Side-chain swaps in a minibinder for a PHP domain protein

The target is an archaeal PHP domain-containing protein: MPNSNSRGRIYDLHIHLDTHSPVRFSPSDYYVTLLELGIATAGFVMHDATPACEPLEGIAAYFGIERTIPRTGARHMKADYSLAHATCGHDLADLVGNMVRERIDILAHPFAPGVLCSDWDYLLDMMSEHTIAIEYNASYGGPAWLYEQAESQGVQITFGSDAHSPDQLSIDIPPFITPLSELPFVARRV

The starting binder is: MEYEFKNEEERERFKKELAEALFKALKARGGKDEDLRLKAQKYVEEASPRKLRLAAFLIEKKRRQQ

Backbone model:
């Protein structure tokens, strides 16, 4: 069996190894805090690049990419999983359409400031149809009604702290988070 | 990241305490005791001064938060 006994186990699929500052953190810089907080599975990401793999004893580590889309001529980089960065000015229907074309797994922080969505029912149906998860992001938060509606429409919900340093890791995990074992890209890795 | 060790004795005492804490956390996750203690000791011995100060800072911050 893989060591991913994920029923009830804590995970964080949005931990940054790159920052806006000159200080960068490695997976090993997060290690003490991950163990102390009881986080069993950690997904490390970089903006538009995949981090080098680094094993961590006692942690199931995933190495992903947070992508800026659409990108003409974008280079496909191998990753365990991927997120699409939602930011000011994005229309979520357009962004998710691009995610379908580029096979991106997770819509990151859909409630970030300036992100636009005119029809959440339509968006969530499209995400459910194409097996695209929606992120609850501890840094940006989000309204309970969105994640309740996502559940009702069959959209999987991932948890991410969006930590850019070890002291930003969070275990304030809402009850609607999809168990790790149910996420399709976890099975793909094993 | 703001943590400073007073002297070498404090740092070495912290390293021993950290290795024991890491071992206990790893054991709770279901590993063989001999392997886990060696891995915890290896992490602590290979950690740069920066990583040790970071660990001390994070542990002290959590203690203050109860």
């Amino acid at each position: 069996m893989p060591n991913s006994n994920s029923r009830g186990r804590i995970y964080d699929l949005h931990i940054h190894l790159d920052t806006h500052s000159p200080v960068r953190f490695s997976p090993s810089d997060y290690y003490v805090t991950l163990l102390e907080l009881g986080i069993a599975t950690a997904g490390f990401v970089m903006h538009d690049a995949t981090p080098a793999c680094e094993p961590l004893e006692g942690i199931a580590a995933y190495f992903g990419i947070e992508r800026t889309i659409p990108r003409t001529g974008a280079r496909h980089m191998k990753a365990d999983y991927s997120l699409a960065h939602a930011t000011c000015g994005h229309d979520l229907a357009d962004l998710v359409g691009n995610m379908v074309r580029e096979r991106i797994d997770i819509l990151a922080h859909p409630f970030a400031p300036g992100v636009l969505c005119s029809d959440w029912d339509y968006l969530l149906d499209m995400m459910s149809e194409h097996t695209i998860a929606i992120e609850y992001n501890a840094s940006y938060g989000g309204p309970a009604w969105l994640y309740e509606q996502a559940e009702s429409q069959g959209v999987q919900i991932t948890f991410g702290s969006d930590a850019h340093s070890p002291d930003q890791l969070s275990i304030d995990i809402p009850p609607f988070i999809t168990p790790l074992s149910e996420l399709p890209f976890v099975a793909r890795r094993v | 990241m703001e943590y400073e060790f007073k002297n070498e004795e404090e740092r070495e005492r912290f390293k021993k305490e950290l290795a024991e804490a890491l071992f206990k956390a790893l054991k709770a996750r279901g590993g063989k005791d001999e392997d886990l203690r060696l891995k915890a000791q290896k992490y602590v011995e290979e950690a740069s001064p920066r990583k040790l100060r970071l660990a001390a800072f994070l542990i002290e911050k959590k203690r203050r938060q109860q």

Every structure and outcome here is a computational prediction, not a laboratory finding.

The binder's Met1, in a loop, rests on target Phe25, and its Lys61, in helix 3, forms a salt bridge with target Asp167. What does M1K/K61A do to engagement? Predicted engagement weakens, so the starting design remains the baseline. The candidate has no reliable pose, so its contacts are unknown and neither swap can be singled out.

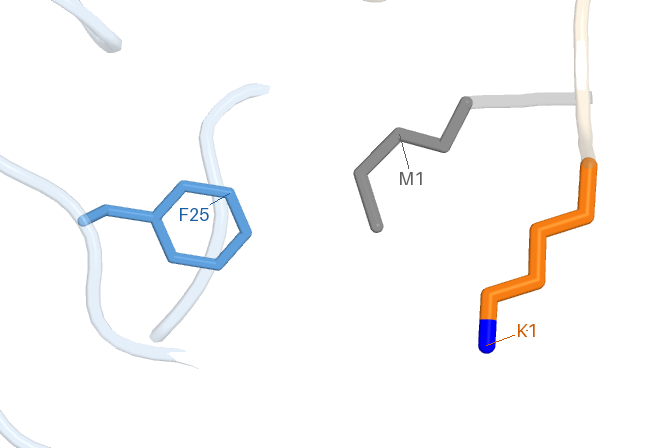
M1K near target Phe25, overlaid on the earlier pose, with the old side chain gray, the new one orange and target residues blue. Throughout, dashed lines are the polar contacts of just the one model drawn; the text goes by what most predictions agree on, which may be fewer bonds.

In binder helix 3, Lys51 hydrogen-bonds to target Ser28 and lies against Asp29, while Phe57 grazes target Asp167. Is K51R/F57I a better binder than the baseline? No, it is predicted to be poorer. Its placement is uncertain, leaving the cause open.

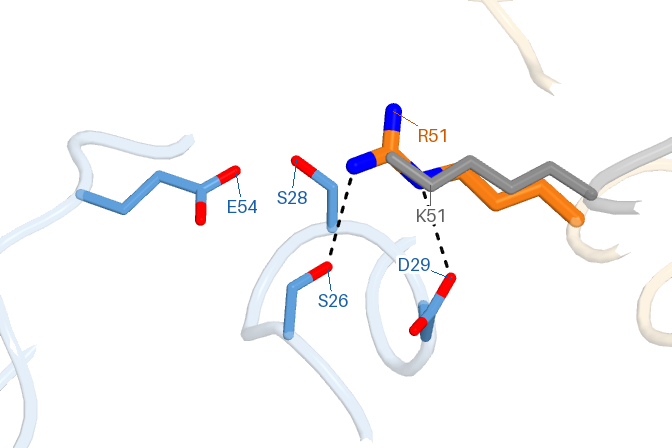
K51R near target Ser26, Ser28 and Asp29.

Leu26, in binder helix 1, sits against target Leu35 and Glu57. Would L26M bind less well? Yes, by prediction. No dependable pose emerges, though flexible methionine may fill this spot less well than branched leucine.

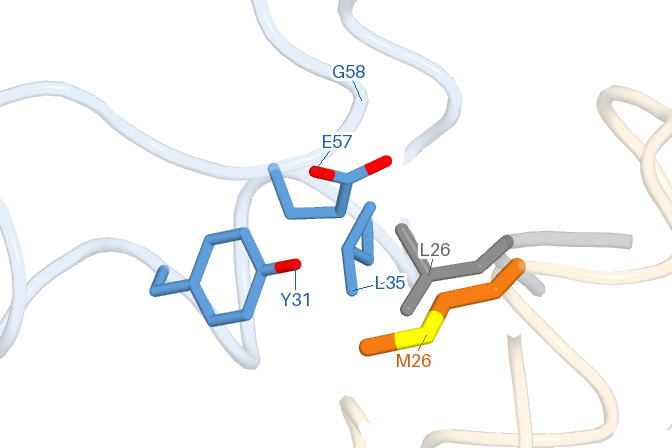
L26M near target Tyr31, Leu35 and Glu57.

In binder helix 3, Arg50 pairs with target Asp29 and hydrogen-bonds to the backbone of target Arg24, while Lys62 pairs with target Glu36. How does R50M/K62M fare? Modelled binding is impaired. The pose is unresolved, but methionine can form neither salt bridge, which may be the reason.

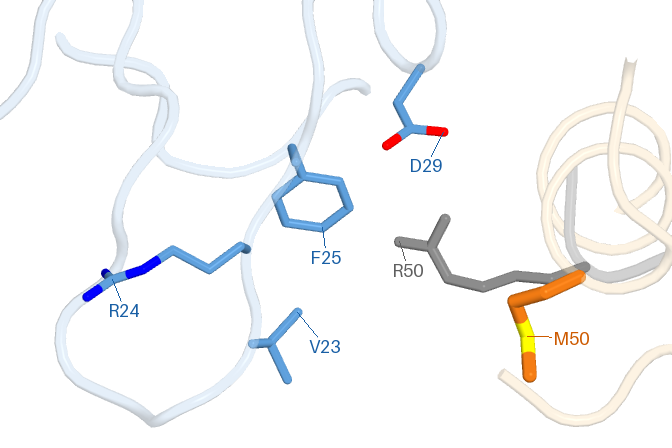
R50M near target Arg24, Phe25 and Asp29.

In binder helix 1, Leu22 touches target Val32, and Arg29 hydrogen-bonds to the backbone of target Leu34, Leu35, Ile39 and Gly58. Does L22I/R29H help, hurt or do neither? It is predicted to be about neutral, and the baseline stays. Ile22 meets target Leu35 instead of Val32, and binder Leu26 loses Leu35. His29 only brushes target Gly58, giving up all the backbone bonds. A gain may be masking a loss.

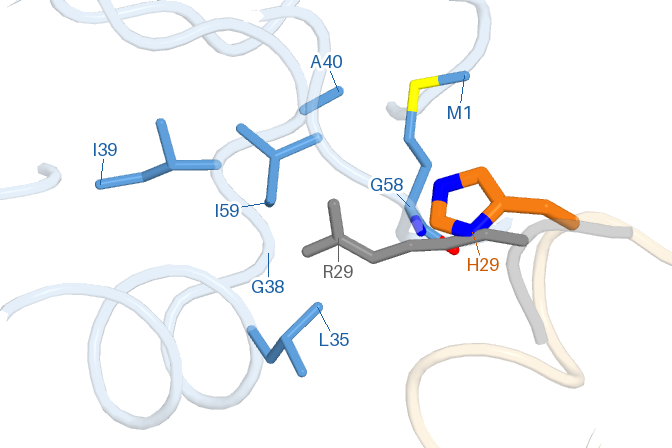
R29H near target Leu35, Ile39 and Gly58.

Does L22I alone, changing the binder leucine that touches target Val32, bind more tightly or more loosely? More tightly, in the prediction, and it becomes the baseline. Ile22 contacts both target Val32 and Leu35, so its branching seems to suit this hydrophobic patch. This also suggests that R29H cancelled the benefit in the previous candidate.

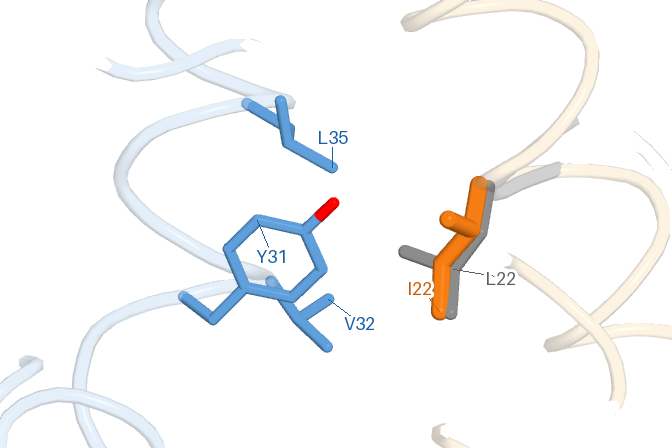
L22I near target Tyr31, Val32 and Leu35.

Binder Arg50 holds target Asp29 and the Arg24 backbone. What follows for engagement from R50K? It is expected to be much weaker. Lys50 makes neither bond and only skims target Arg24. Positive charge alone appears insufficient, and arginine's reach and broad guanidinium group probably matter.

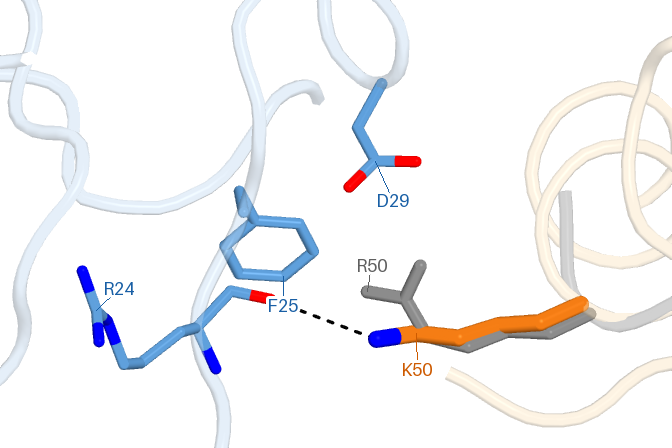
R50K near target Arg24, Phe25 and Asp29.

Tyr43, in binder helix 2, hydrogen-bonds to the backbone of target Ser28 and lies on Tyr31 and Val32, while binder Phe57 has only slight contact with target Asp167. Is Y43F/F57W the better binder? Yes, it is predicted to be, and both swaps carry forward. Phe43 gives up the hydrogen bond and sits against target Ser28 and Tyr31, and the larger Trp57 rests on Asp167. Binder Lys51 also gains a hydrogen bond to target Ser26 and a salt bridge to Asp29. Closer packing may explain the gain, but the credit cannot be divided.

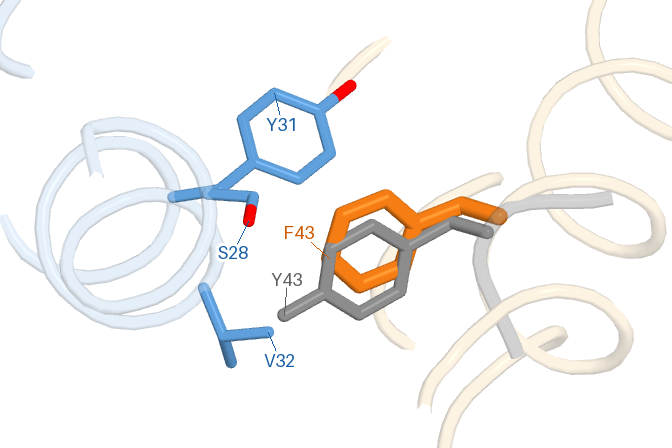
Y43F near target Ser28, Tyr31 and Val32.

Binder Ala47, in a loop, has no lasting target contact, while Lys51 now bonds to target Ser26, Ser28 and Asp29. Would A47L/K51Q bind less well? No, it is predicted to bind better, and it is the new baseline. Leu47 still has no stable contact, and Gln51 makes just a hydrogen bond to target Asp29. The contacts do not explain the gain, and either swap could be responsible.

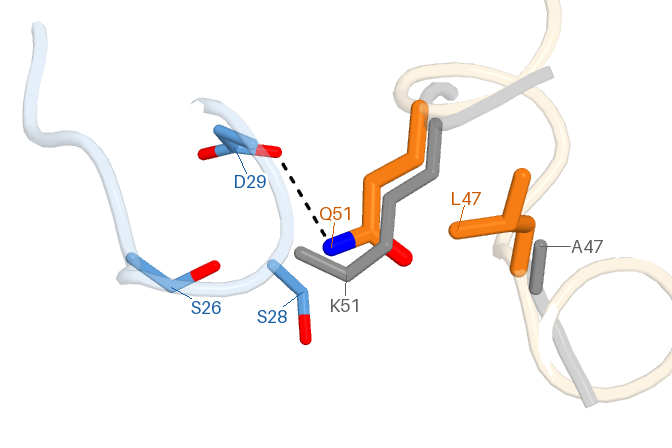
K51Q and A47L, with target Ser26, Ser28 and Asp29.

Leu18, in binder helix 1, touches target Val32, and binder Lys62 now only grazes target Glu36 and Leu37. What is the outcome of L18I/K62P? Computed binding is badly impaired. The binder adopts a different pose, with Ile18 on target Cys88 and Pro62 on target His47 and His85. Proline lacks a backbone NH and may disrupt helix 3, although L18I could also contribute.

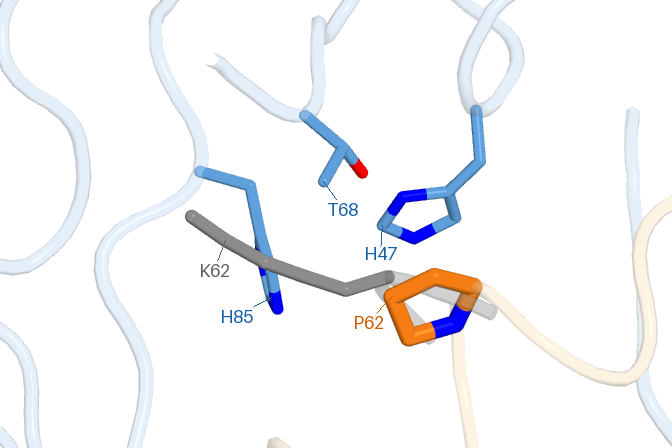
K62P near target His47, Thr68 and His85, with the two binders superimposed.

Binder Phe43 lies on target Ser28 and Tyr31, and binder Gln51 hydrogen-bonds to target Asp29. Is F43Y/Q51K helpful, harmful or neutral? It is predicted to hurt. Tyr43 regains its bond to the target Ser28 backbone, and Lys51 regains target Ser26, Ser28 and the Asp29 salt bridge. Perhaps these bonds do not repay the cost of stripping water from polar groups, but the two swaps are not separated.

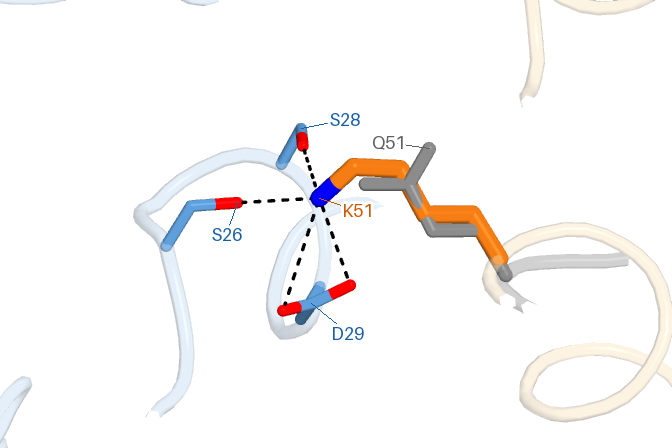
Q51K near target Ser26, Ser28 and Asp29.

Leu54, in binder helix 3, contacts target Phe25 and Asp29. Does L54V tighten or loosen binding? Modelled binding is looser. Val54 keeps only Phe25, and binder Gln51 loses its hydrogen bond to Asp29. Valine is probably too short to span both target residues.

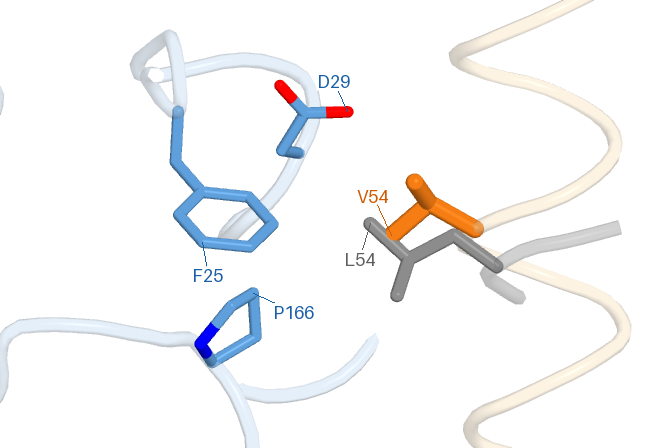
L54V near target Phe25, Asp29 and Pro166.

The ring of binder Phe43 covers target Ser28 and Tyr31. How does F43V affect engagement? Predicted engagement falls sharply. Val43 reaches only Tyr31, and binder Ile22 loses target Val32. The small side chain likely leaves a gap that loosens nearby packing.

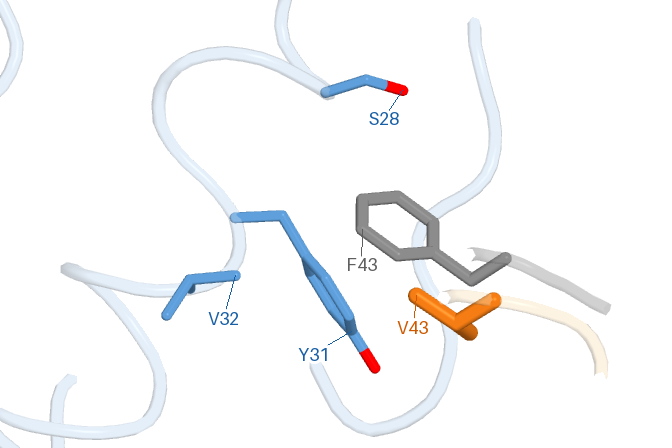
F43V near target Ser28, Tyr31 and Val32.

Is F43I, which replaces that same ring on target Ser28 and Tyr31, a better binder than the baseline? No, it is predicted to be far poorer. Ile43 touches target Tyr31 and Leu35, and the binder shifts. Its Ile22, Ala25 and Leu26 lose target Val32, Leu35 and Glu57 respectively, while its Leu18 and Ala25 meet target Glu36 and its Arg29 bonds to the target Arg7 backbone. Together with the valine result, this suggests that position 43 needs a flat aromatic ring.

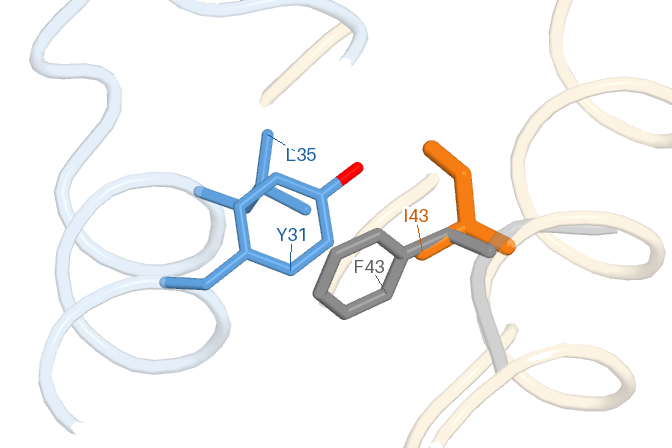
F43I near target Tyr31 and Leu35, with the two binders superimposed.

Binder Leu18 rests on target Val32. Would L18Y bind less well? Yes, much less well in the prediction. Tyr18 still touches Val32, but target Leu35 loses binder Ile22 and meets binder Leu26 instead. The bulkier ring may disturb how helix 1 sits.

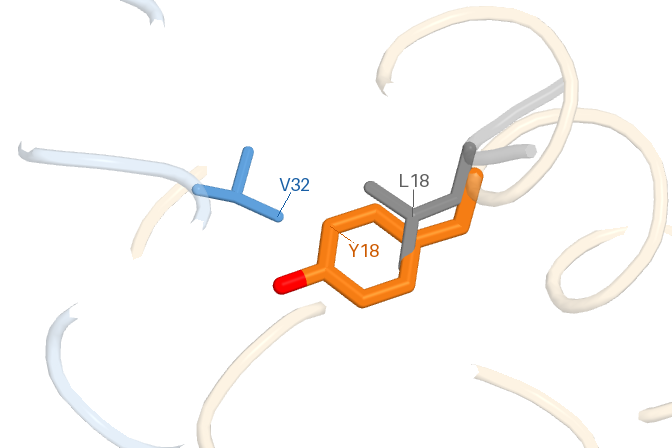
L18Y near target Val32.

Binder Lys61 forms a salt bridge with target Asp167. How does binding respond to K61R? It is expected to be essentially unchanged, and the baseline keeps lysine. Arg61 makes only glancing contact with Asp167, so that bridge probably contributes little.

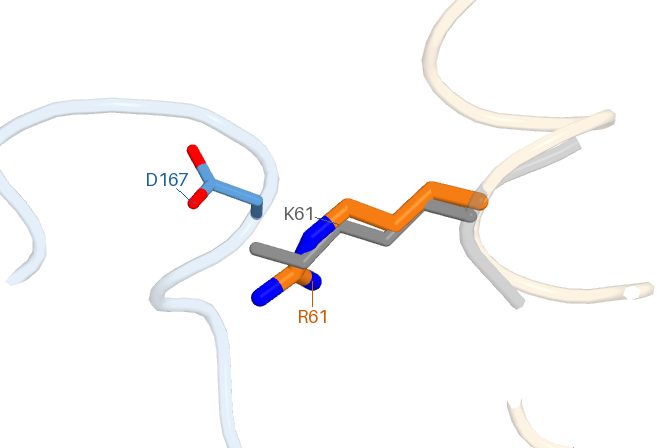
K61R near target Asp167.

The best design carries L22I/Y43F/A47L/K51Q/F57W and is predicted to bind far better than the start, with a confidently modelled interface: MEYEFKNEEERERFKKELAEAIFKALKARGGKDEDLRLKAQKFVEELSPRQLRLAAWLIEKKRRQQ

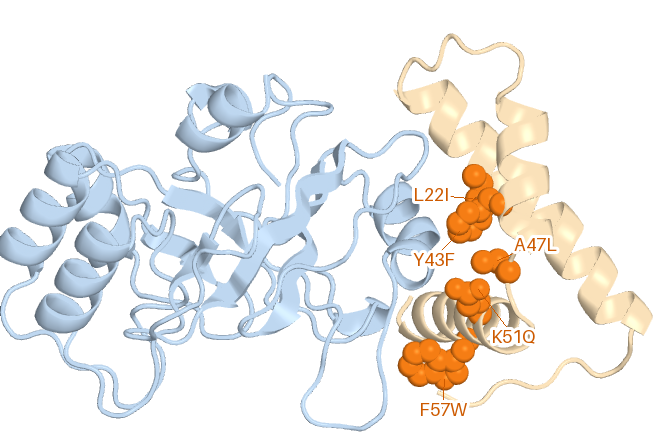
The final complex, with the target pale blue, the binder pale orange and the changed side chains as orange spheres.

The predictions favor a binder that covers target Val32 and Leu35 with medium-sized aliphatic side chains, Leu18 and Ile22, and keeps Leu26 against target Glu57, which binder Lys39 also pairs with. They favor an aromatic ring at binder position 43 against target Ser28 and Tyr31, and leucine at 54 spanning target Phe25 and Asp29. The key polar anchors appear to be binder Arg50, on target Asp29, and binder Arg29, on the target backbone around Leu35. Binder Phe43, Leu47, Gln51 and Trp57 are favored only as members of paired swaps, while position 61 accepts lysine or arginine.

The predictions argue against valine or isoleucine at binder position 43, tyrosine at 18, methionine at 26, lysine at 50, valine at 54 and, less certainly, proline in helix 3. On this surface they seem to reward a well-fitting shape more than extra polar bonds.